Mutating a minibinder against a STAS-like domain

The target is a STAS-like domain-containing protein from Phenylobacterium glaciei.

Target sequence: MTLAAQMARTVTIDIAKDFSAEPFGRYAAHGPASGEVFRARLERYIRDGSHVLVDIDGVTGLSSSFLDEAFAGLVRHGVLSAADFWNVISIKSERDPSYIDDVEVYVSEAAPN

Starting binder sequence: MTQEERQAKRLSKYKDVFEKHPELVKKFIKKLIDELIEKEGQPDFDVSDVFLYVLSKIKKAEQ

Co-folded model of the target and the binder:
Amino acid sequence: MTLAAQMARTVTIDIAKDFSAEPFGRYAAHGPASGEVFRARLERYIRDGSHVLVDIDGVTGLSSSFLDEAFAGLVRHGVLSAADFWNVISIKSERDPSYIDDVEVYVSEAAPN
Amino acid sequence: MTQEERQAKRLSKYKDVFEKHPELVKKFIKKLIDELIEKEGQPDFDVSDVFLYVLSKIKKAEQ
């Protein structure tokens, strides 16, 4: 797949604008802006064959349980392998790049080995 | 740097919010914890996530 073709199939999600300005929690029981709810949205795009760029720069105070469930939950639920995760998902976190480090750890820990 | 150390560093950014609004922070922490307990009974949450969420929300409201 060429770079141009890959870019044409990329979906961008700005969490603050497209999902919630105040995401919180792991499970749907915690609320509609939880990691489980966001993961379900990611799953639909991934099944569609899309690459997904997730922009988290619009939110602050982003919880560890949200990130773990939203992203590493994809690996735990068999939607993506840990090896393919960063080939399909990209995260824009320029205000605090350490959130990307958090996600890498969670994805790594979700891998079966 | 561990995830716990990264989380602690994020929380330290809000030290001034807690110092300026200690009773408001305490009130919203209690409110959120009570809501989580009501929803789950024995909720599985990280206390540092609760603090980070509440402090960041109060900081946004100052702006």
């Amino acid at each position: 797949m060429t770079l141009a073709a890959q870019m044409a199939r990329t979906v961008t999600i700005d969490i603050a604008k497209d999902f919630s300005a105040e995401p919180f929690g792991r499970y749907a029981a915690h609320g509609p802006a939880s990691g489980e709810v966001f993961r379900a949205r990611l799953e639909r795009y991934i099944r569609d064959g899309s690459h997904v760029l997730v922009d988290i720069d619009g939110v602050t105070g982003l919880s560890s349980s949200f990130l773990d469930e939203a992203f590493a939950g994809l690996v735990r639920h068999g939607v993506l392998s840990a090896a393919d995760f960063w080939n399909v998902i990209s995260i824009k976190s320029e205000r605090d790049p350490s959130y990307i480090d958090d996600v890498e750890v969670y994805v790594s820990e979700a891998a079966p080995n | 740097m561990t995830q716990e150390e990264r989380q602690a560093k994020r929380l330290s950014k809000y030290k001034d919010v807690f110092e300026k609004h200690p009773e408001l922070v305490k009130k919203f922490i209690k409110k959120l914890i009570d809501e989580l307990i009501e929803k789950e009974g024995q909720p599985d949450f990280d206390v540092s996530d609760v603090f980070l969420y509440v402090l960041s929300k109060i900081k946004k409201a100052e702006q």

However plausible they seem, all structures and binding effects here are computed, not measured.

The first trial makes Q3→Y and V50→K in the starting binder, our initial reference, and is predicted to be very damaging. In helix 1, Q3 hydrogen-bonds to and lies against target Y106, while V50 in helix 3 only grazes target F24. The variant cannot be placed reliably, so its contacts offer no explanation, and the reference stands.

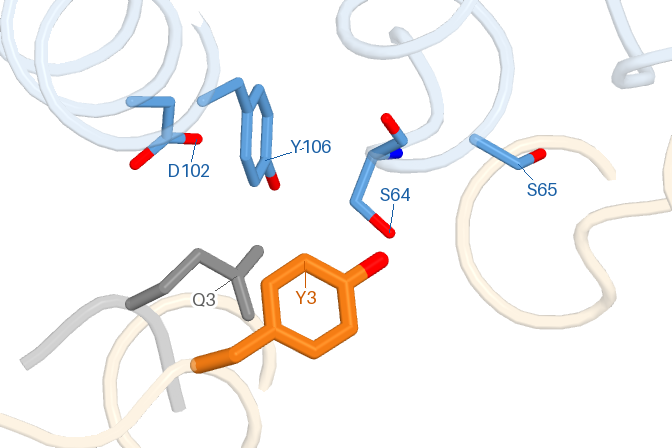
Q3→Y overlaid on the reference pose, with the old side chain gray, the new one orange, and target S64, S65, D102 and Y106 blue. Here and below, any dashes link polar atoms that lie close in one sampled model; only those that persist from model to model count as bonds in the text.

With V50→Y and K60→T, the modelled interface deteriorates. The binder's K60, in helix 3, hydrogen-bonds to the backbone of target A21. Threonine may fall short of it, though no dependable pose confirms this.

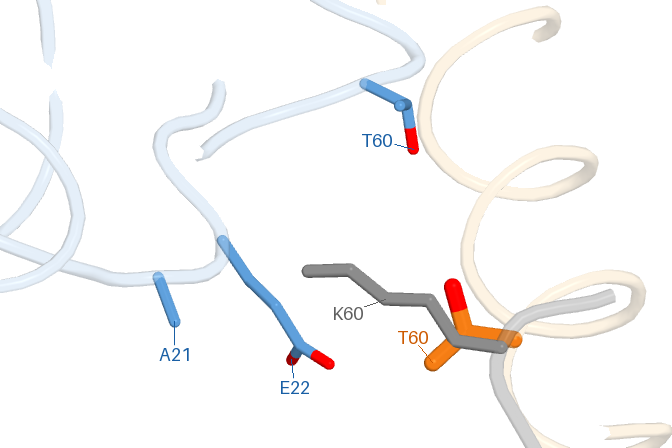
K60→T overlaid on the reference pose, near target A21, E22 and T60.

Next, R6→P, E40→K and V50→S are strongly disfavored by the calculation. R6 forms a salt bridge with target D102, and E40 in helix 2 hydrogen-bonds to target H30. The new arrangement is uncertain, but proline removes a positive charge and could distort helix 1.

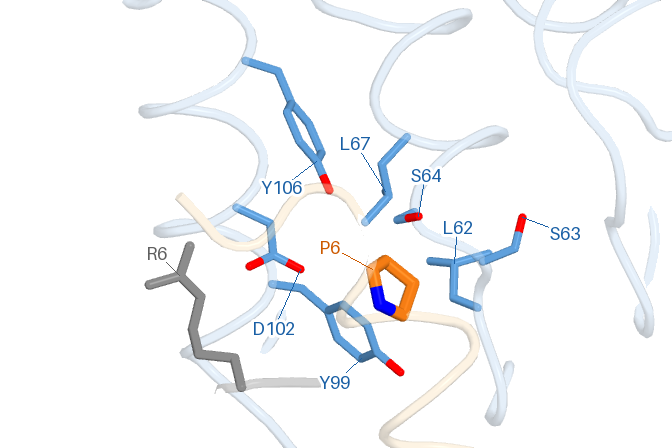
R6→P overlaid on the reference pose, near target Y99, D102 and Y106.

The variant carrying L36→Y and D49→N is predicted to bind far more weakly. L36 in helix 2 rests against target F24 and H30, and D49 in helix 3 hydrogen-bonds to target S64 and S65. No clear binding mode emerges; tyrosine may be too bulky for the leucine's place.

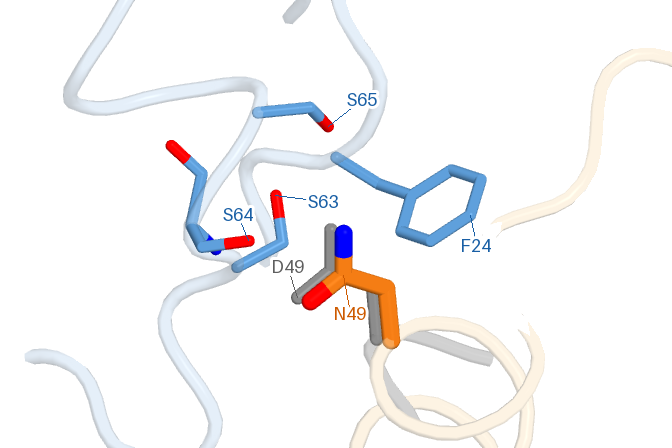
D49→N overlaid on the reference pose, near target F24 and S63 to S65.

Combining Y14→A, L52→F and K57→F is predicted to be highly damaging. In helix 3, L52 lies over target G61 and K57 pairs with target E22, while Y14 hardly reaches the target. Crowding at the glycine or loss of the salt bridge could explain this, but the variant's placement is unresolved.

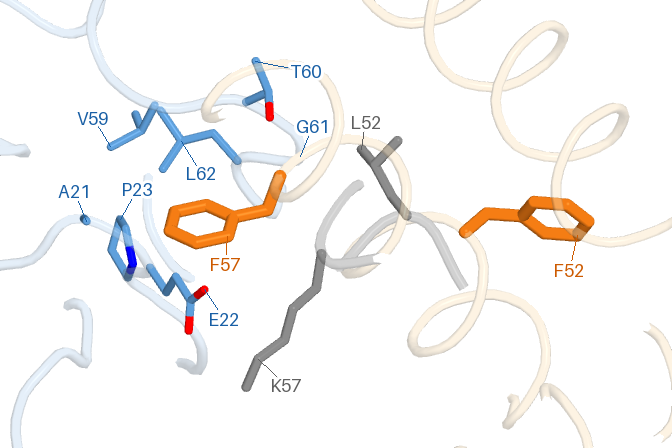
L52→F and K57→F overlaid on the reference pose, near target E22, T60 and G61.

The calculation heavily disfavors Q7→V, R10→N and E40→R. From helix 1, R10 bridges the target's D96 and D102, hydrogen-bonds to its S98 and leans on its Y99. Asparagine has neither the reach nor the charge for this, which may be why no convincing complex appears.

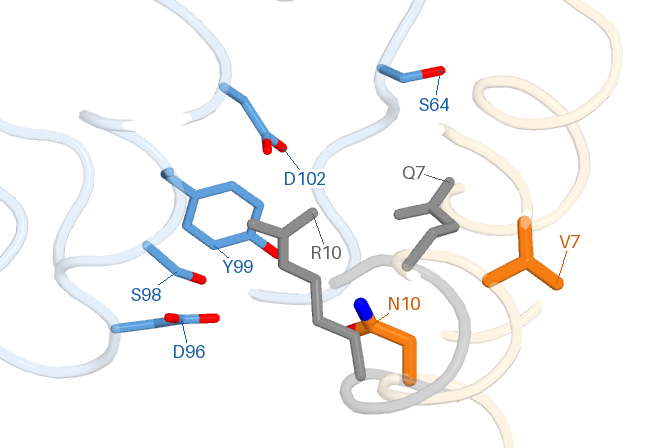
R10→N and Q7→V overlaid on the reference pose, near target S64, D96 and D102.

After R6→A, L36→F and D44→N, the modelled interface deteriorates sharply. Alanine cannot keep the salt bridge to target D102, and position 36 again receives a ring beside target F24, whereas the binder's loop residue D44 has little contact to lose. The pose is unreliable, and the starting design remains the reference.

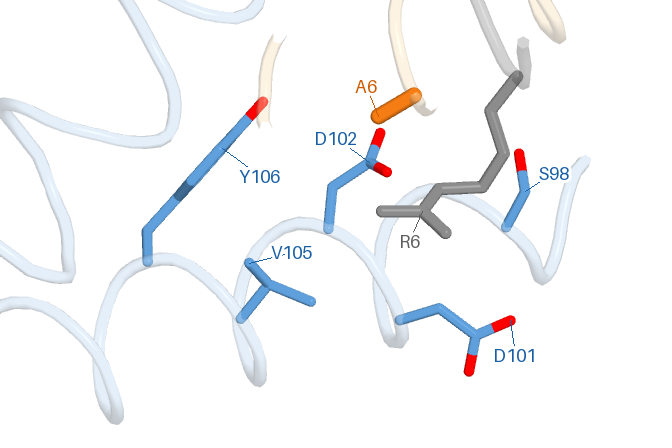
R6→A with target S98, D101 and D102.

The pair Q3→K and Y14→H is predicted to bind far more tightly. K3 gives up glutamine's hydrogen bond but stretches along target D102, V105 and Y106 to form a salt bridge with E109. A long, positive side chain seems well suited to this acidic helix, while H14 merely brushes target T60.

The whole binder also shifts. Its Q7 gains hydrogen bonds to target S64 and the L62 backbone, and its F45 meets target F24, while L36 and E40 release target H30 and R6 leaves target S98. Neither mutation can be credited alone, and both enter the new reference.

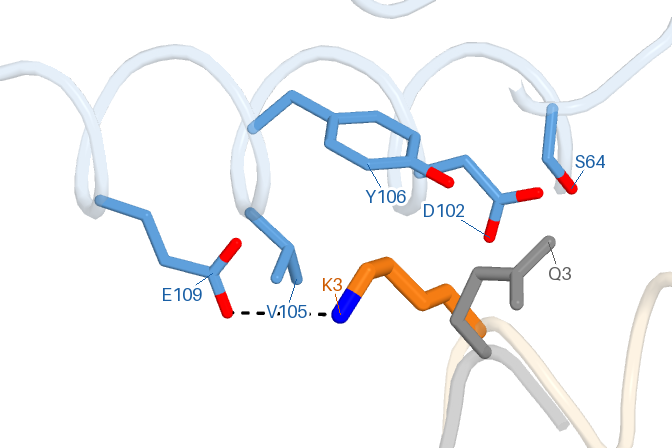
Q3→K with target D102, V105, Y106 and E109.

On this background, R10→M, E38→T and S48→I are predicted to be severely damaging. Methionine cannot replace arginine's salt bridges, and isoleucine lacks the hydroxyl with which S48, in helix 3, presumably bonds to the target's S64 backbone. E38 has no consistent partner, and the new contacts cannot be assigned.

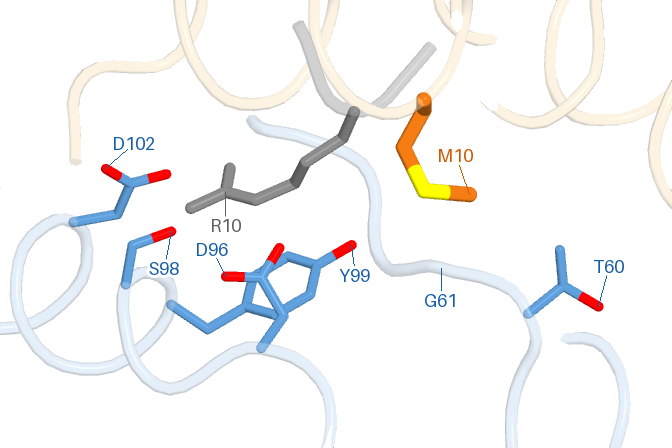
R10→M overlaid on the reference pose, near target D96, S98, Y99 and D102.

S48→N with K59→R is strongly disfavored by the calculation. The binder's K59 only skims target T60, so suspicion falls on position 48, where serine sits against target S63. Even a polar replacement may be too large, though no trustworthy pose shows it.

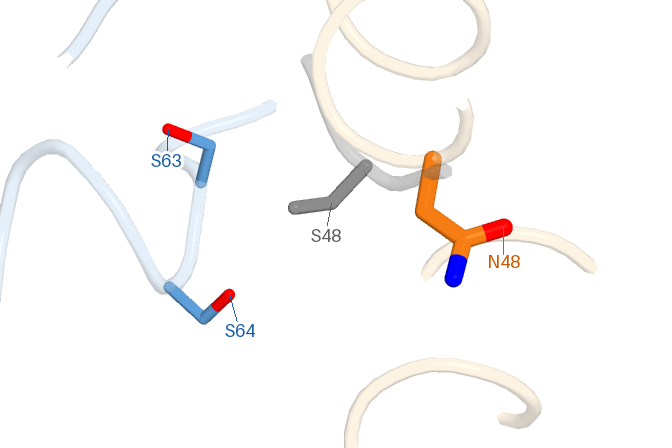
S48→N with target S63 and S64.

Introducing Q7→V, L32→F and D49→F gives much weaker predicted binding. In the reference, L32 in helix 2 touches target F24, and D49 now hydrogen-bonds to target G25, S63 and S65. The variant finds no settled position, perhaps because valine forfeits glutamine's hydrogen bonds and the rings crowd the target's loops.

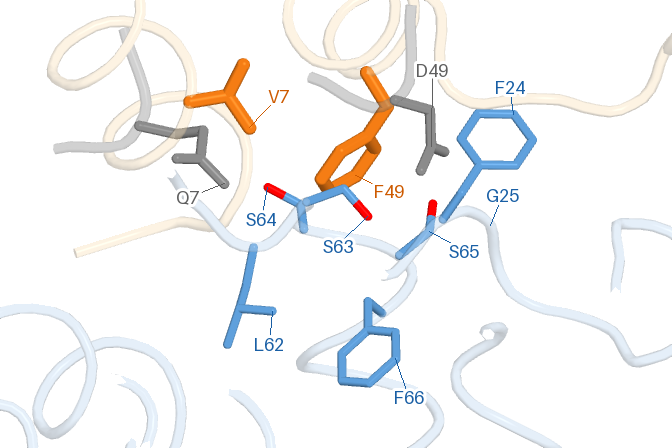
D49→F and Q7→V overlaid on the reference pose, near target F24, G25 and L62 to S65.

With E40→D, D49→A and S56→N, the modelled interface improves. D40 hydrogen-bonds to target H30, where glutamate had rested on target A29. A49 trades aspartate's hydrogen bonds for packing against target F24, possibly sparing the cost of burying a charge. Position 56 stays against target E22 but moves its hydrogen bond from there to target T60, and the binder's D44 now engages target Y27. Their separate contributions are unknown, and all three mutations join the reference.

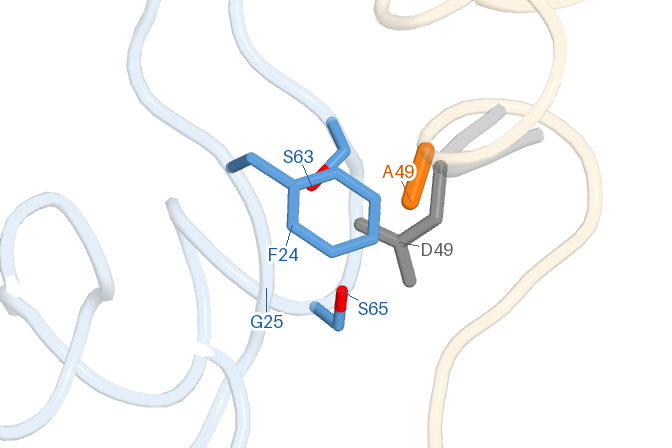
D49→A with target F24, G25, S63 and S65.

The next trial, K3→E, A49→D and N56→E, is predicted to be very damaging. E3 hydrogen-bonds to target S64 and Y106 but loses the salt bridge to E109. D49 regains target S63 and S65 at the expense of F24, and E56 keeps its bond to target T60 while bringing a like charge close to E22. Elsewhere the binder's Q7, L36 and D46 lose contacts, although R6 and K13 gain some. Added negative charge probably suits this acidic surface poorly, and the reference is kept.

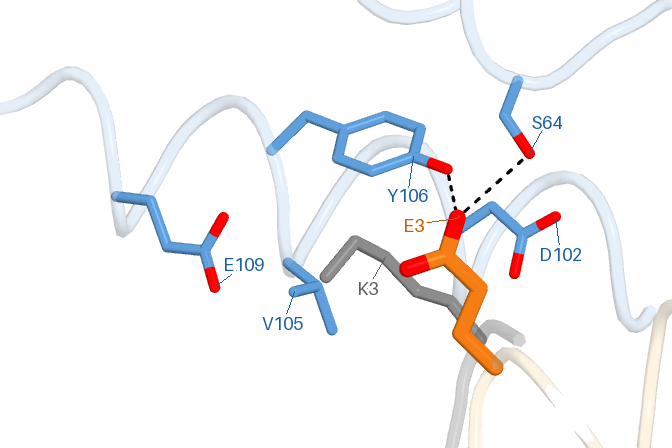
K3→E with target S64, Y106 and E109.

For R10→Y and N56→K, predicted binding is far weaker. Lysine might be expected to complement target E22, but tyrosine cannot form arginine's salt bridges with target D96 and D102. That loss is the likelier cause, though there is no credible pose to inspect.

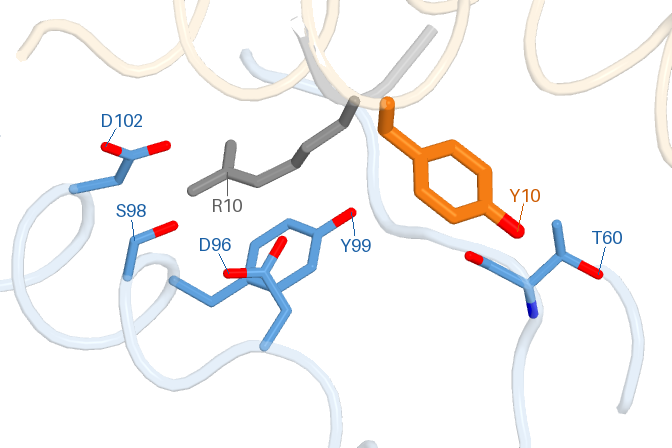
R10→Y overlaid on the reference pose, near target D96, Y99 and D102.

Together, Q7→R, R10→M and A49→D are heavily disfavored by the calculation. The geometry is uncertain, but an arginine one helical turn away apparently does not rescue a binder that has lost R10 and again carries aspartate beside target F24.

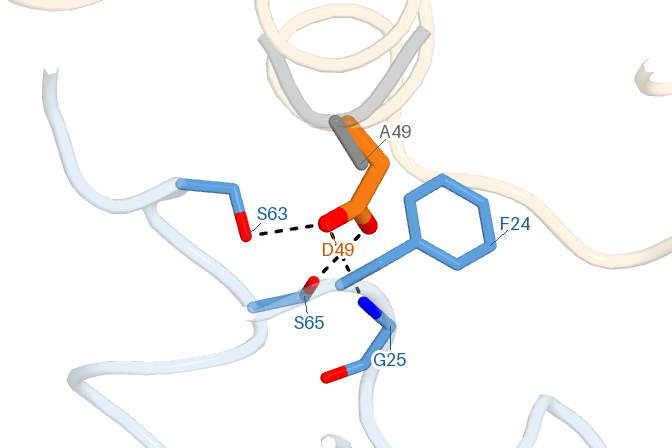
A49→D with target F24, G25, S63 and S65.

Under Q7→L, D44→Q and A49→L, the modelled interface deteriorates greatly. Leucine cannot make the side-chain hydrogen bonds of Q7, glutamine may upset the loop's fit against target Y27 and H30, and position 49 may lack room for leucine. These remain inferences, since the variant has no well-defined placement.

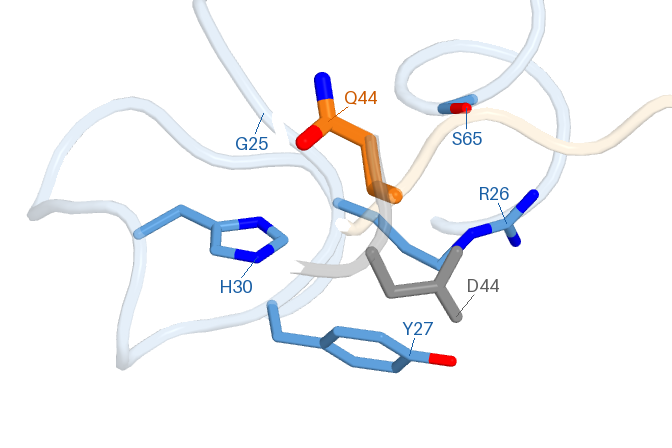
D44→Q with target R26, Y27 and H30.

K3→L with L52→Q is predicted to bind much more weakly. L3 still touches target D102 and Y106 but loses V105 and the E109 salt bridge. Where L52 covered target G61, L62 and S63, Q52 keeps only G61 and adds a hydrogen bond to T60. The binder's D44 lets go of target Y27, its Q7 swaps target L62 for Y106, and its K13 pairs with target D96. The new polar contacts seem not to repay the losses, and the mutations are dropped.

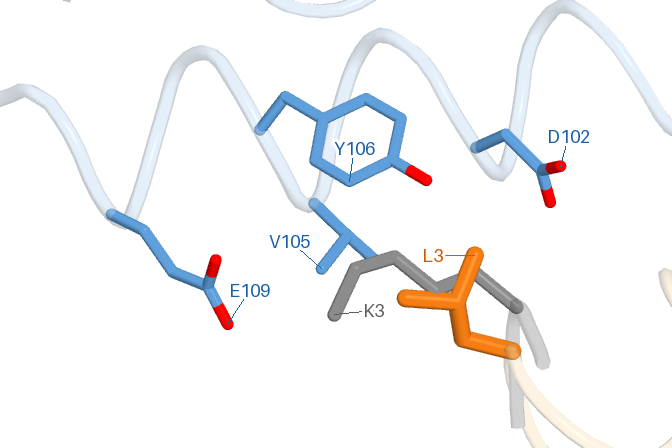
K3→L with target D102, V105, Y106 and E109.

The best design therefore carries Q3→K, Y14→H, E40→D, D49→A and S56→N. It has a confidently modelled interface and is predicted to bind far more tightly than the start.

Final binder sequence: MTKEERQAKRLSKHKDVFEKHPELVKKFIKKLIDELIEKDGQPDFDVSAVFLYVLNKIKKAEQ

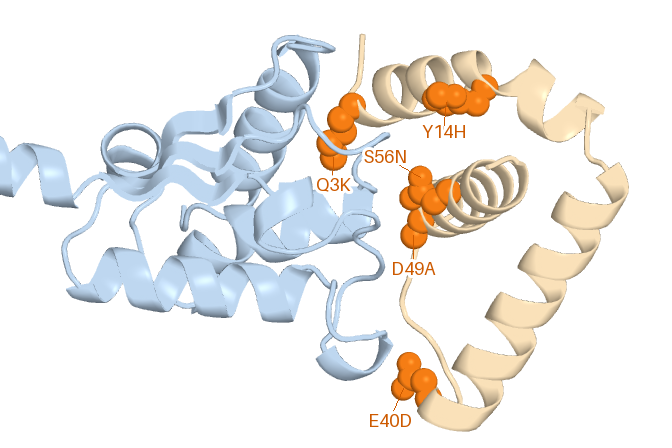
The final complex, with the target pale blue, the binder pale orange and the side chains that differ from the start as orange spheres.

Because mutations always came in groups, preferences at single positions are inferred. The predictions favor long, positive side chains on helix 1: K3 for target E109, R6 for D102, and R10 for D96 and D102, with Q7 hydrogen-bonding to target L62 and S64. Around target F24 they favor packing by the binder's L32, L36, A49 and Y53, with L52 over target G61 to S63. Short polar residues complete the interface: D40, D44, D46, S48 and N56 hydrogen-bond to target H30, Y27, S65, S64 and T60, respectively, while the binder's K60 pairs with target E22. The predictions disfavor designs that replace R6, Q7 or R10, put acids at binder positions 3 and 56 or bases at 40, enlarge the small residues at 48 and 49, or exchange the interface leucines for aromatic rings.